The starting design is a 72-residue helical minibinder that lies with its second and third helices against a VapC family toxin, from a type II toxin-antitoxin system of the DPANN group. All structures and binding outcomes described here are computed, not measured.

Target sequence: MGYLIDTSILIEIENNNHRIIEEIEKLRHSAETNLFISIFNFCEIYYGAINKNEKNKSKTVERLNEYDLLNTTQKTGKIFCELLCELKKAGKLIPYFDLFIAAIAVENNLTLITGDNHFRNISRLHQVILTI

Starting design: MSDDEQLEMMIRAIREYPYLSQREKRIEIDYIRERFRRGYSIEELIFSLPVTLAIAKALYDAGVSGDRRNGN

Co-folded model of the target and the binder:
């Protein structure tokens, strides 16, 4: 059992939101599992860091490197297309950026930890939505 | 340029993008507005936009997205 951490949660962790940090530690401790981020989550945070005031840039980069990084594969693309078809038929489309993150989570049998409610539309996706 | 002005520029780019249907545009605009309201920086928001637009173009070219085929 493993967890894919979404950008909304990564931002809260970087801002020392103690409630969110505690929730993540409870999940990690009980499962003794790795925390993952996708290449999309990495880039979103990294791009923000290199374009903001440089005060915390190196610290943010260092912390990103503590996660196991997942890239896309051909299977990611197949799952993305399957999810897209399902959501279009149901009238429940979500942003395409989020749909790729969900596809990576489904591909790798990971539970997505996110603050974004859009992911509820994806029944194949195991998820924990944290209020932030 | 202010954060509000940058947000409106991103929204305009979505509205004017030829490879998204009207429904897809509404979804993407609601997404960016919600995250801005929650305190995301412009820099955190702007990364995903060109990725989203590239995905939309690929899907449009494949005949899956946009209004060309009654974009259902």
């Amino acid at each position: 059992m493993g967890y894919l951490i979404d950008t909304s949660i990564l931002i809260e962790i970087e801002n020392n939101n103690h409630r969110i940090i505690e929730e993540i530690e409870k999940l990690r401790h009980s499962a003794e599992t790795n925390l993952f981020i996708s290449i999309f989550n990495f880039c979103e945070i990294y791009y923000g860091a290199i374009n903001k005031n440089e005060k915390n840039k190196s610290k943010t980069v260092e912390r990103l490197n503590e996660y196991d990084l997942l890239n896309t594969t051909q299977k990611t693309g197949k799952i993305f297309c399957e999810l897209l078809c399902e959501l279009k038929k149901a009238g429940k489309l979500i942003p395409y950026f989020d749909l790729f993150i969900a596809a990576i989570a489904v591909e790798n049998n990971l539970t997505l930890i996110t603050g974004d409610n859009h992911f509820r539309n994806i029944s194949r996706l195991h998820q924990v939505i944290l209020t932030i | 340029m202010s954060d509000d002005e940058q947000l409106e520029m991103m929204i305009r780019a979505i509205r004017e993008y030829p490879y998204l249907s009207q429904r897809e545009k509404r979804i993407e605009i609601d997404y960016i507005r919600e995250r801005f309201r929650r305190g995301y920086s412009i820099e955190e928001l702007i990364f995903s936009l060109p990725v989203t637009l590239a995905i939309a173009k690929a899907l449009y070219d494949a005949g899956v997205s946009g209004d060309r085929r009654n974009g259902n």

On binder helix 2, Ile27, Glu28 and Tyr31 gather around target Pro95, while Arg35 and Arg38 form salt bridges with target Glu44 and Asp116, respectively. On helix 3, Phe47, Ser48 and Val51 meet target Phe97, and Thr52, Ile55, Ala56 and Leu59 surround target Tyr96. Each candidate is made from the current lead, initially this design, and compared with it.

## Candidate 1: positions 31, 41 and 59

The mutant carries Tyr31→His, Ser41→Tyr and Leu59→Phe; predicted target binding is diminished. In the lead, Tyr31 rests on target Pro95, Asp98 and His118, Ser41 grazes target Lys52, and Leu59 lies against target Phe80, Leu84 and Tyr96. The mutant cannot be placed reliably, and the loss cannot be traced to one mutation.

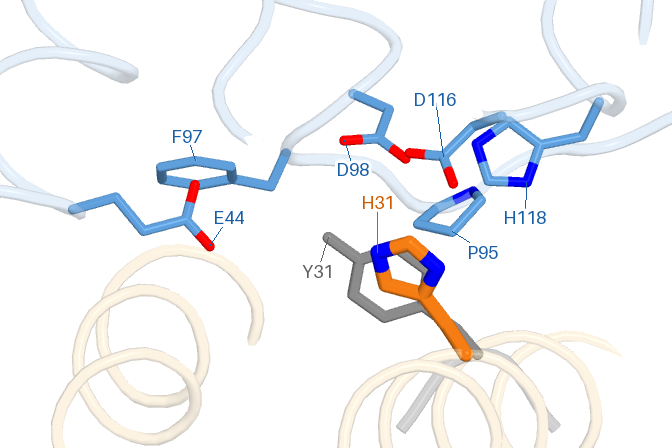
Tyr31→His near target Pro95, Asp98 and His118, with the old side chain gray, the new one orange and target residues blue. The close-ups each come from a single predicted structure, whose polar contacts are dashed; the text follows the consensus of the predictions, so the two can differ.

## Candidate 2: positions 28 and 47

With Glu28→Phe and Phe47→Leu, predicted binding deteriorates versus the current lead. Glu28 hydrogen-bonds to the backbone of target Tyr96, which a phenylalanine side chain cannot do. Phe47 sits among target Cys43, Glu44, Tyr47 and Phe97, a site that leucine may fill less well. Without a dependable pose, either explanation remains possible.

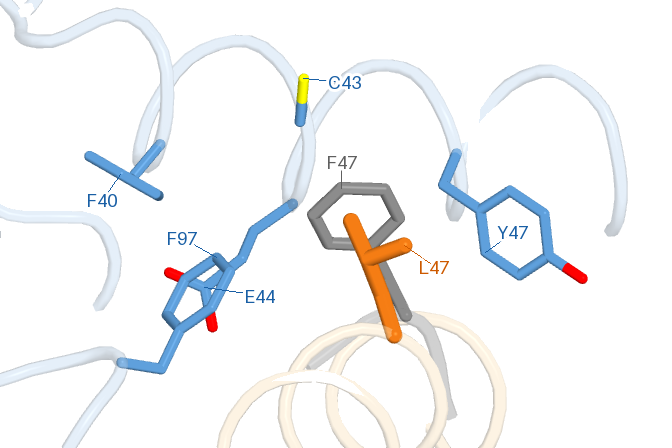
Phe47→Leu among target Cys43, Glu44, Tyr47 and Phe97.

## Candidate 3: positions 47 and 56

In the Phe47→Asn, Ala56→Phe variant, the binder's modelled hold on the target is weaker. Its placement is uncertain, but asparagine would put a small polar group in a largely aromatic site, and phenylalanine may crowd target Tyr96 where alanine fits.

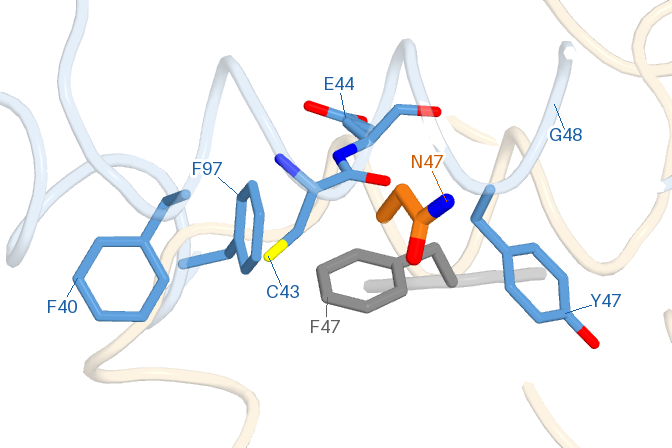
Phe47→Asn, laid onto the lead's pose, near target Tyr47 and Phe97.

## Candidate 4: positions 31 and 64

This mutant combines Tyr31→Ile and Val64→Gln; predicted binding is greatly diminished, and no convincing complex emerges. Val64 bonds to target Lys88 through its backbone, which glutamine could also do. Loss of the tyrosine ring against target Pro95 and His118 therefore seems the likelier cause, although it is not isolated.

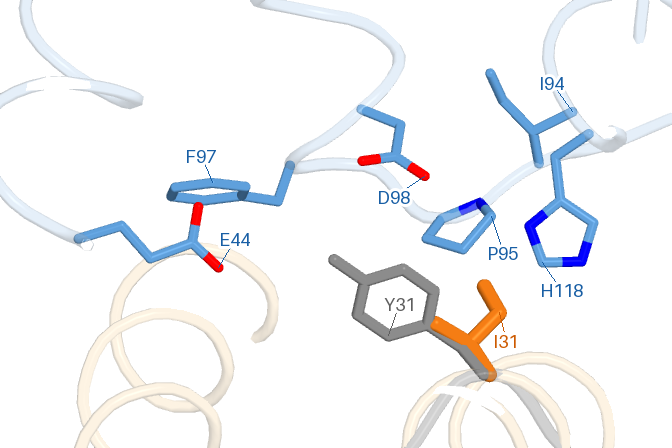
Tyr31→Ile, superimposed on the lead's pose, beside target Pro95, Asp98 and His118.

## Candidate 5: positions 28 and 31

With Glu28→Lys and Tyr31→Ile, computed binding deteriorates sharply. Both original residues touch target Pro95, so the pair reverses a charge and removes a ring beside the same loop. The new contacts are undetermined, but another large loss involving isoleucine adds to the suspicion that Tyr31 matters.

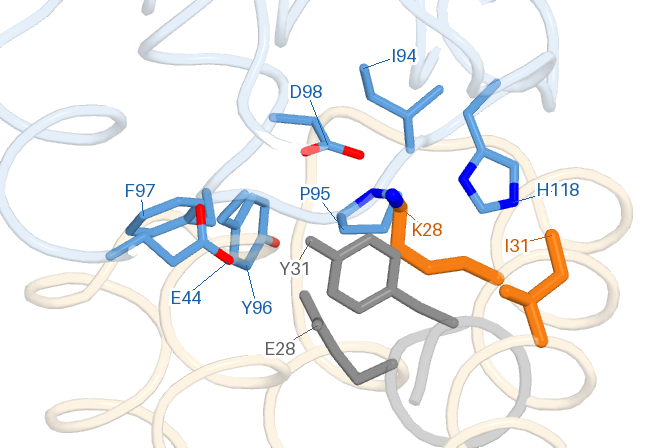
Tyr31→Ile and Glu28→Lys, laid onto the lead's pose, around target Pro95, Tyr96 and His118.

## Candidate 6: positions 23, 28 and 64

In the Arg23→Ile, Glu28→Asn, Val64→Ala variant, the predicted hold is essentially unchanged. Hydrogen bonds to target Gly91, Tyr96 and Lys88 disappear, and Asn28 only brushes target Pro95. Binder Tyr40 and Leu59 also lose touch with target Ser8 and Phe80, respectively. These contacts appear dispensable, but the mutations bring no gain and are not kept.

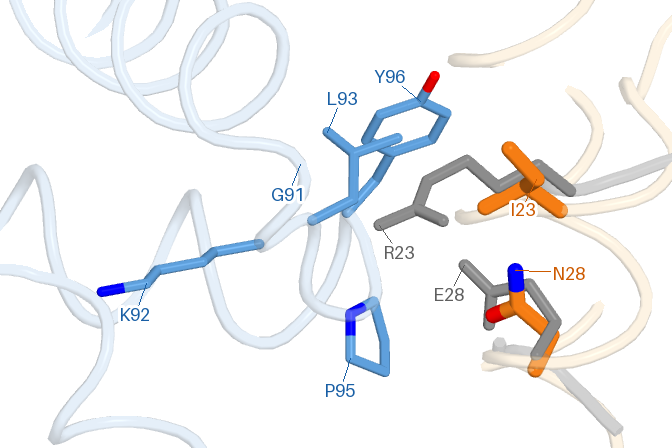
Glu28→Asn and Arg23→Ile near target Gly91, Leu93, Pro95 and Tyr96.

## Candidate 7: positions 3 and 65

The mutant carries Asp3→Val and Ser65→Val; predicted target binding is enhanced. Position 3, on helix 1, makes no lasting contact before or after. Position 65 exchanges a hydrogen bond to target Tyr96 for a light touch on that residue and target Lys88, while binder Glu43 leaves target Asn51. The contacts do not explain the gain. Both valines pass into the new lead.

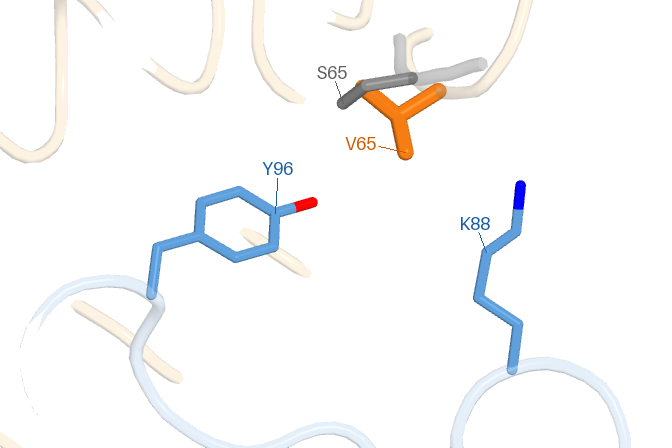
Ser65→Val beside target Lys88 and Tyr96.

## Candidate 8: positions 48 and 65

With Ser48→Phe and Val65→Gln, predicted binding falls far below that of the current lead. Ser48 lies directly against target Phe97, whereas Val65 is peripheral. A phenyl ring may simply not fit at position 48, though there is no trustworthy pose to confirm this.

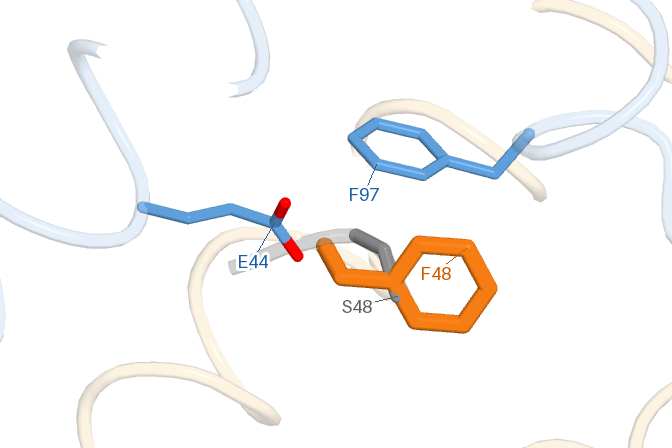
Ser48→Phe next to target Glu44 and Phe97.

## Candidate 9: positions 43 and 44

In the Glu43→Trp, Glu44→Gln variant, the binder's computed hold is much weaker. In the lead, binder Glu43 touches target Tyr47, and binder Glu44 touches target Ile11 close to the like charge of target Glu14. Removing that repulsion might be expected to help, yet the variant finds no clear pose, and the old contacts do not account for the loss.

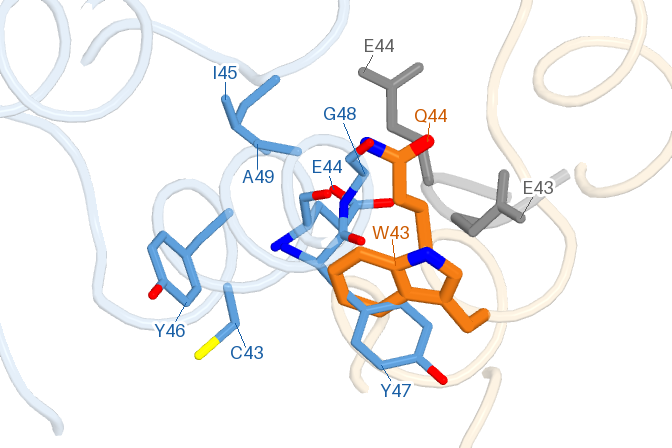
Glu43→Trp and Glu44→Gln, laid onto the lead's pose, facing target Glu44, Ile45, Tyr47 and Gly48.

## Candidate 10: positions 24 and 43

This mutant pairs Glu24→Arg with Glu43→Trp; predicted binding is greatly diminished. Larger residues replace the glutamate that hydrogen-bonds to target Tyr96 and the one resting on target Tyr47. The modelled complex is too uncertain to show why this combination fares poorly.

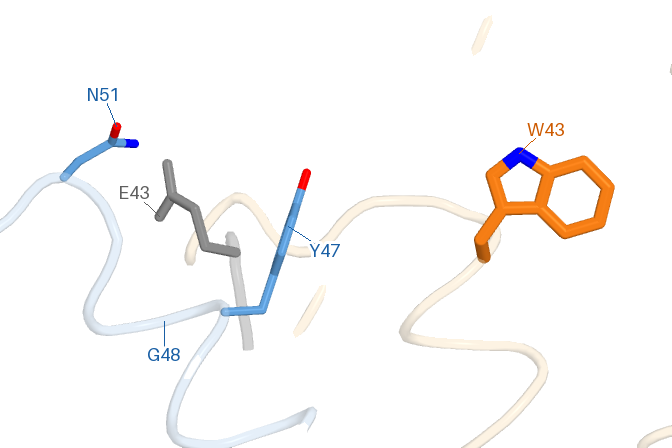
Glu43→Trp, superimposed on the lead's pose, near target Tyr47, Gly48 and Asn51.

## Candidate 11: positions 31 and 35

With Tyr31→Arg and Arg35→Thr, modelled binding deteriorates severely, leaving no reliable pose. In the current lead, Tyr31 lies on target Pro95 and His118 and hydrogen-bonds to target Asp98, while Arg35 has no persistent partner. The result suggests that a flexible cation cannot stand in for the ring, even beside an aspartate, although losing Arg35 may contribute.

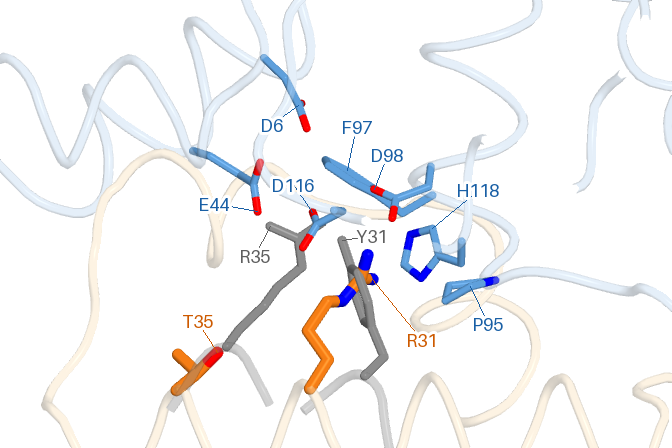
Tyr31→Arg and Arg35→Thr, laid onto the lead's pose, near target Pro95, Asp98, Asp116 and His118.

## Candidate 12: positions 43, 44 and 52

In the Glu43→Trp, Glu44→Gln, Thr52→Ser variant, the predicted hold on the target is much stronger. Trp43 spans target Tyr47 and Asn51, and the neutral Gln44 settles against target Glu44, which gains a hydrogen bond from binder Ser48. Where Thr52 leans on target Tyr96, Ser52 hydrogen-bonds to its backbone. Meanwhile, binder Glu28 loses its bond to that backbone, and Tyr31 parts from target Asp98.

Only Thr52→Ser separates this variant from candidate 9, so removing a methyl group reverses the outcome in this background. The smaller residue plausibly lets helix 3 seat better, though its effect alone is untested. All three mutations are carried forward.

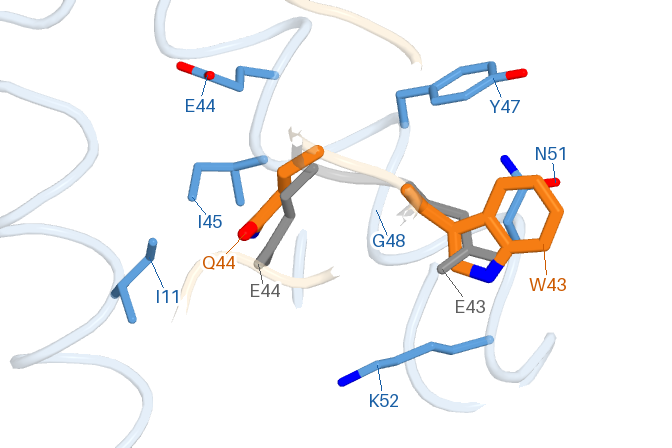
Glu44→Gln and Glu43→Trp near target Ile11, Glu44, Tyr47 and Asn51.

## Candidate 13: positions 28 and 59

The mutant carries Glu28→Asp and Leu59→Glu; predicted binding is greatly diminished, and the pose is unresolved. Glu28 now touches only target Pro95, and candidate 6 tolerates a shorter residue there. The more probable cost is placing a carboxylate where Leu59 meets the hydrophobic patch of target Phe80, Leu84 and Tyr96.

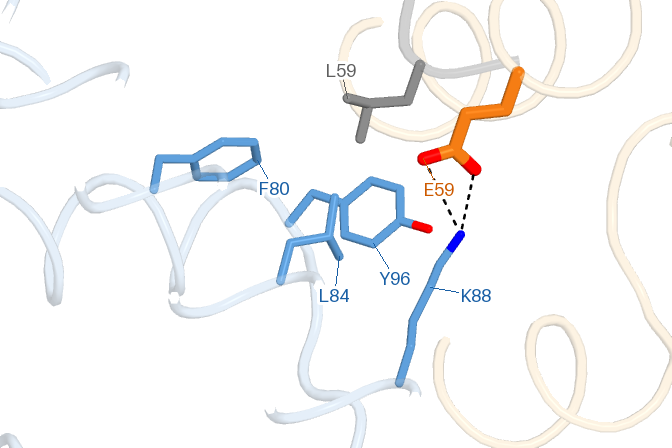
Leu59→Glu beside target Phe80, Leu84, Lys88 and Tyr96.

## Candidate 14: positions 24 and 50

With Glu24→Arg and Pro50→Gln, predicted binding improves over the current lead. Arg24 retains a hydrogen bond to target Tyr96, extends along target Leu93 and Tyr96, and bonds to the backbone of target Ile94. Binder Arg23 gains contact with target Leu93 and Arg35 a salt bridge to target Asp116, while Leu59 leaves target Leu84 and Val64 releases target Lys88.

Position 50 engages the target in neither form, but replacing proline may regularize helix 3, so either mutation could contribute. The contrast with candidate 10, which also has Arg24 and Trp43, suggests that their value depends on the surrounding sequence. Both mutations join the lead.

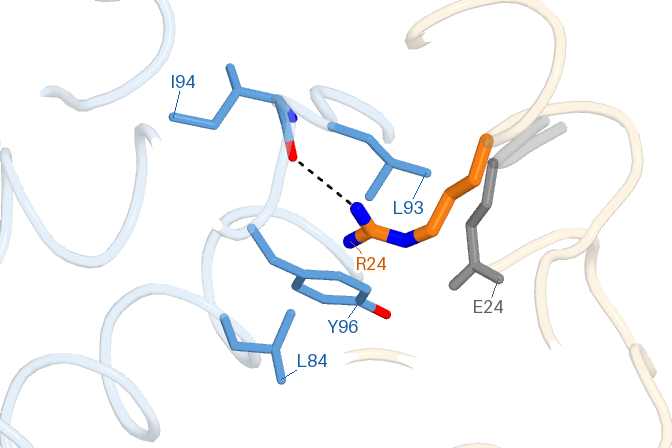
Glu24→Arg near target Leu93, Ile94 and Tyr96.

## Candidate 15: positions 9 and 10

In the Met9→Gly, Met10→Leu variant, the modelled hold is about the same. Neither helix 1 position makes sustained contact with the target before or after, which fits the neutral result. The lead keeps its methionines.

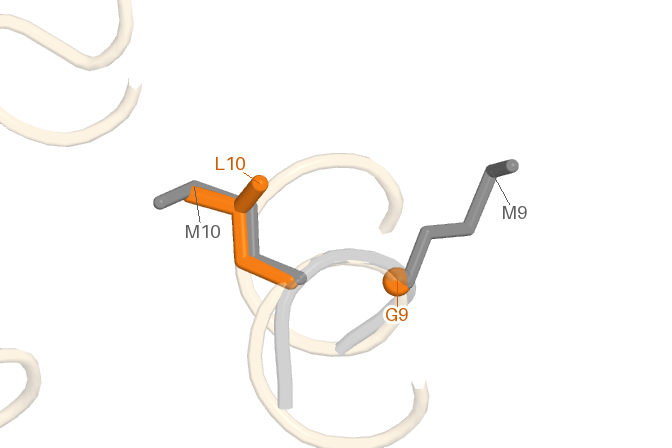
Met9→Gly and Met10→Leu, with no target residue near enough to draw.

## Candidate 16: positions 38 and 51

This mutant combines Arg38→Gln and Val51→Arg; computed target binding is greatly diminished. Glutamine cannot keep the salt bridge to target Asp116, and arginine brings bulk and charge to where valine meets target Phe40 and Phe97. Either could be costly, and no credible pose distinguishes them.

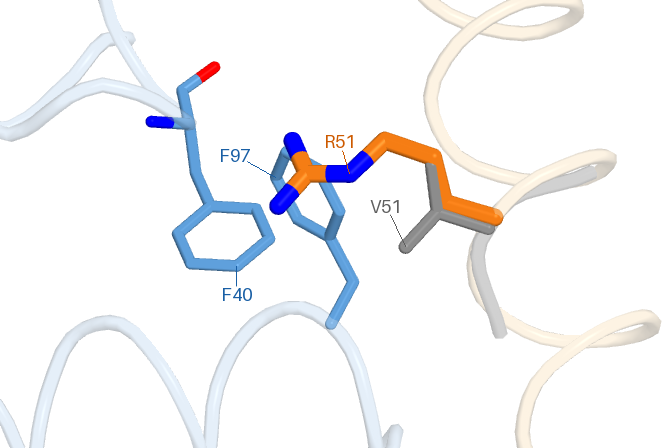
Val51→Arg, laid onto the lead's pose, beside target Phe40 and Phe97.

## Candidate 17: positions 24, 44 and 51

With Arg24→Val, Gln44→Lys and Val51→Met, predicted binding deteriorates sharply versus the current lead. Val24 still touches target Tyr96 but lacks the arginine's hydrogen bonds, and neighbouring Arg23 no longer rests on target Gly91 and Leu93. Met51 keeps target Phe97 but loses target Phe40. Lys44 adds contact with target Ile11 and Ile45, and Ile55 reaches target Phe80, apparently without making up for these losses.

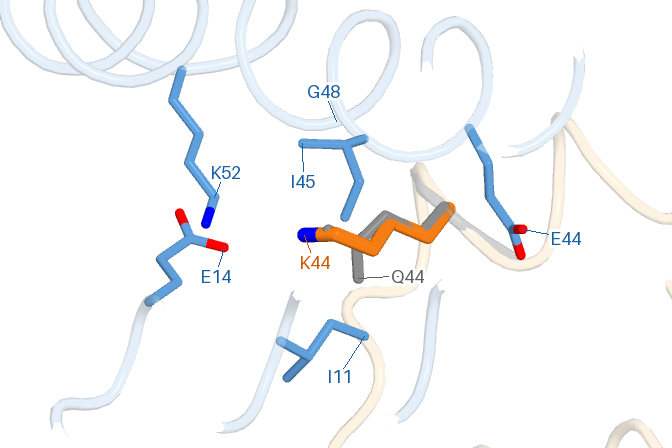
Gln44→Lys among target Ile11, Glu14, Glu44 and Ile45.

## Candidate 18: positions 47 and 55

In the Phe47→Trp, Ile55→Thr variant, the binder's predicted hold is weaker. Both positions keep their partners, but binder Ser48 loses its hydrogen bond to target Glu44. The larger ring may disturb that bond, or polar threonine may suit target Tyr96 and Phe100 less well than isoleucine does.

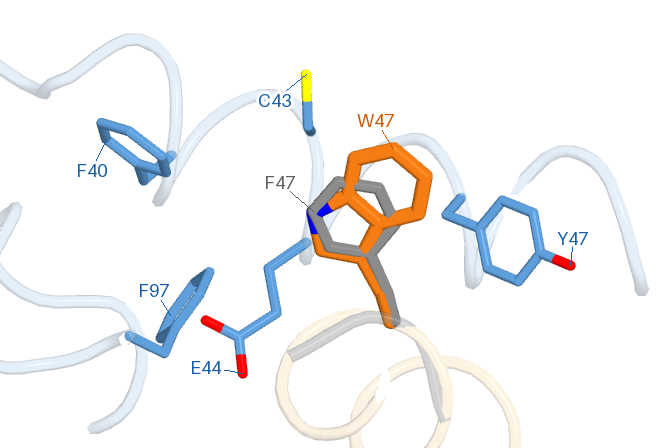
Phe47→Trp among target Cys43, Glu44, Tyr47 and Phe97.

## The final design and what the target favors

The best design is candidate 14, predicted to bind far better than the start, with a confidently modelled interface. It carries Asp3→Val, Glu24→Arg, Glu43→Trp, Glu44→Gln, Pro50→Gln, Thr52→Ser and Ser65→Val.

Final sequence: MSVDEQLEMMIRAIREYPYLSQRRKRIEIDYIRERFRRGYSIWQLIFSLQVSLAIAKALYDAGVVGDRRNGN

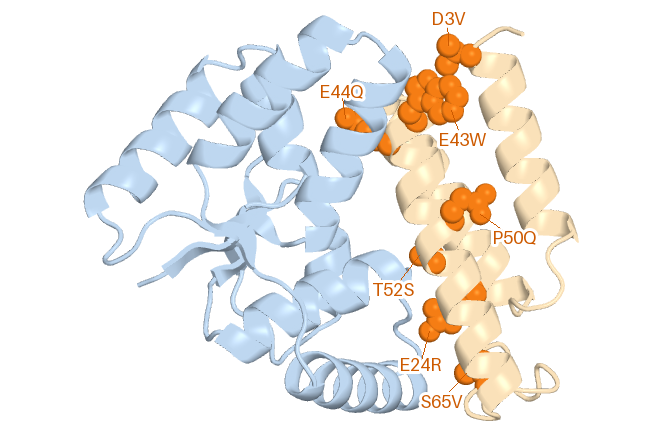
The final complex, with the target pale blue, the binder pale orange and side chains that differ from the start as orange spheres.

The predictions favor a closely fitted, mostly hydrophobic helix 3 face against target Tyr96 and Phe97: phenylalanine at binder position 47, aliphatic residues at 51, 55 and 59, alanine at 56, and small hydrogen-bonding serines at 48 and 52. Tryptophan at 43 and glutamine at 44 are favored together with Ser52, but not with Thr52.

On helix 2, they favor Ile27 and the Tyr31 ring against target Pro95, Arg24 along target Leu93 to Tyr96 once helix 3 is remodelled, and Arg35 and Arg38 facing the acidic patch of target Asp98 and Asp116. Binder Tyr40 covers target Thr7, Ser8 and Ile11, while positions 9, 10, 23, 28 and 64 tolerate some change.

Predicted binding suffers in candidates that replace Tyr31 or Phe47, add bulk at 48 or 56, or put charge or polarity at 51, 55 or 59. Because these mutations all come in combination, each individual preference remains an inference.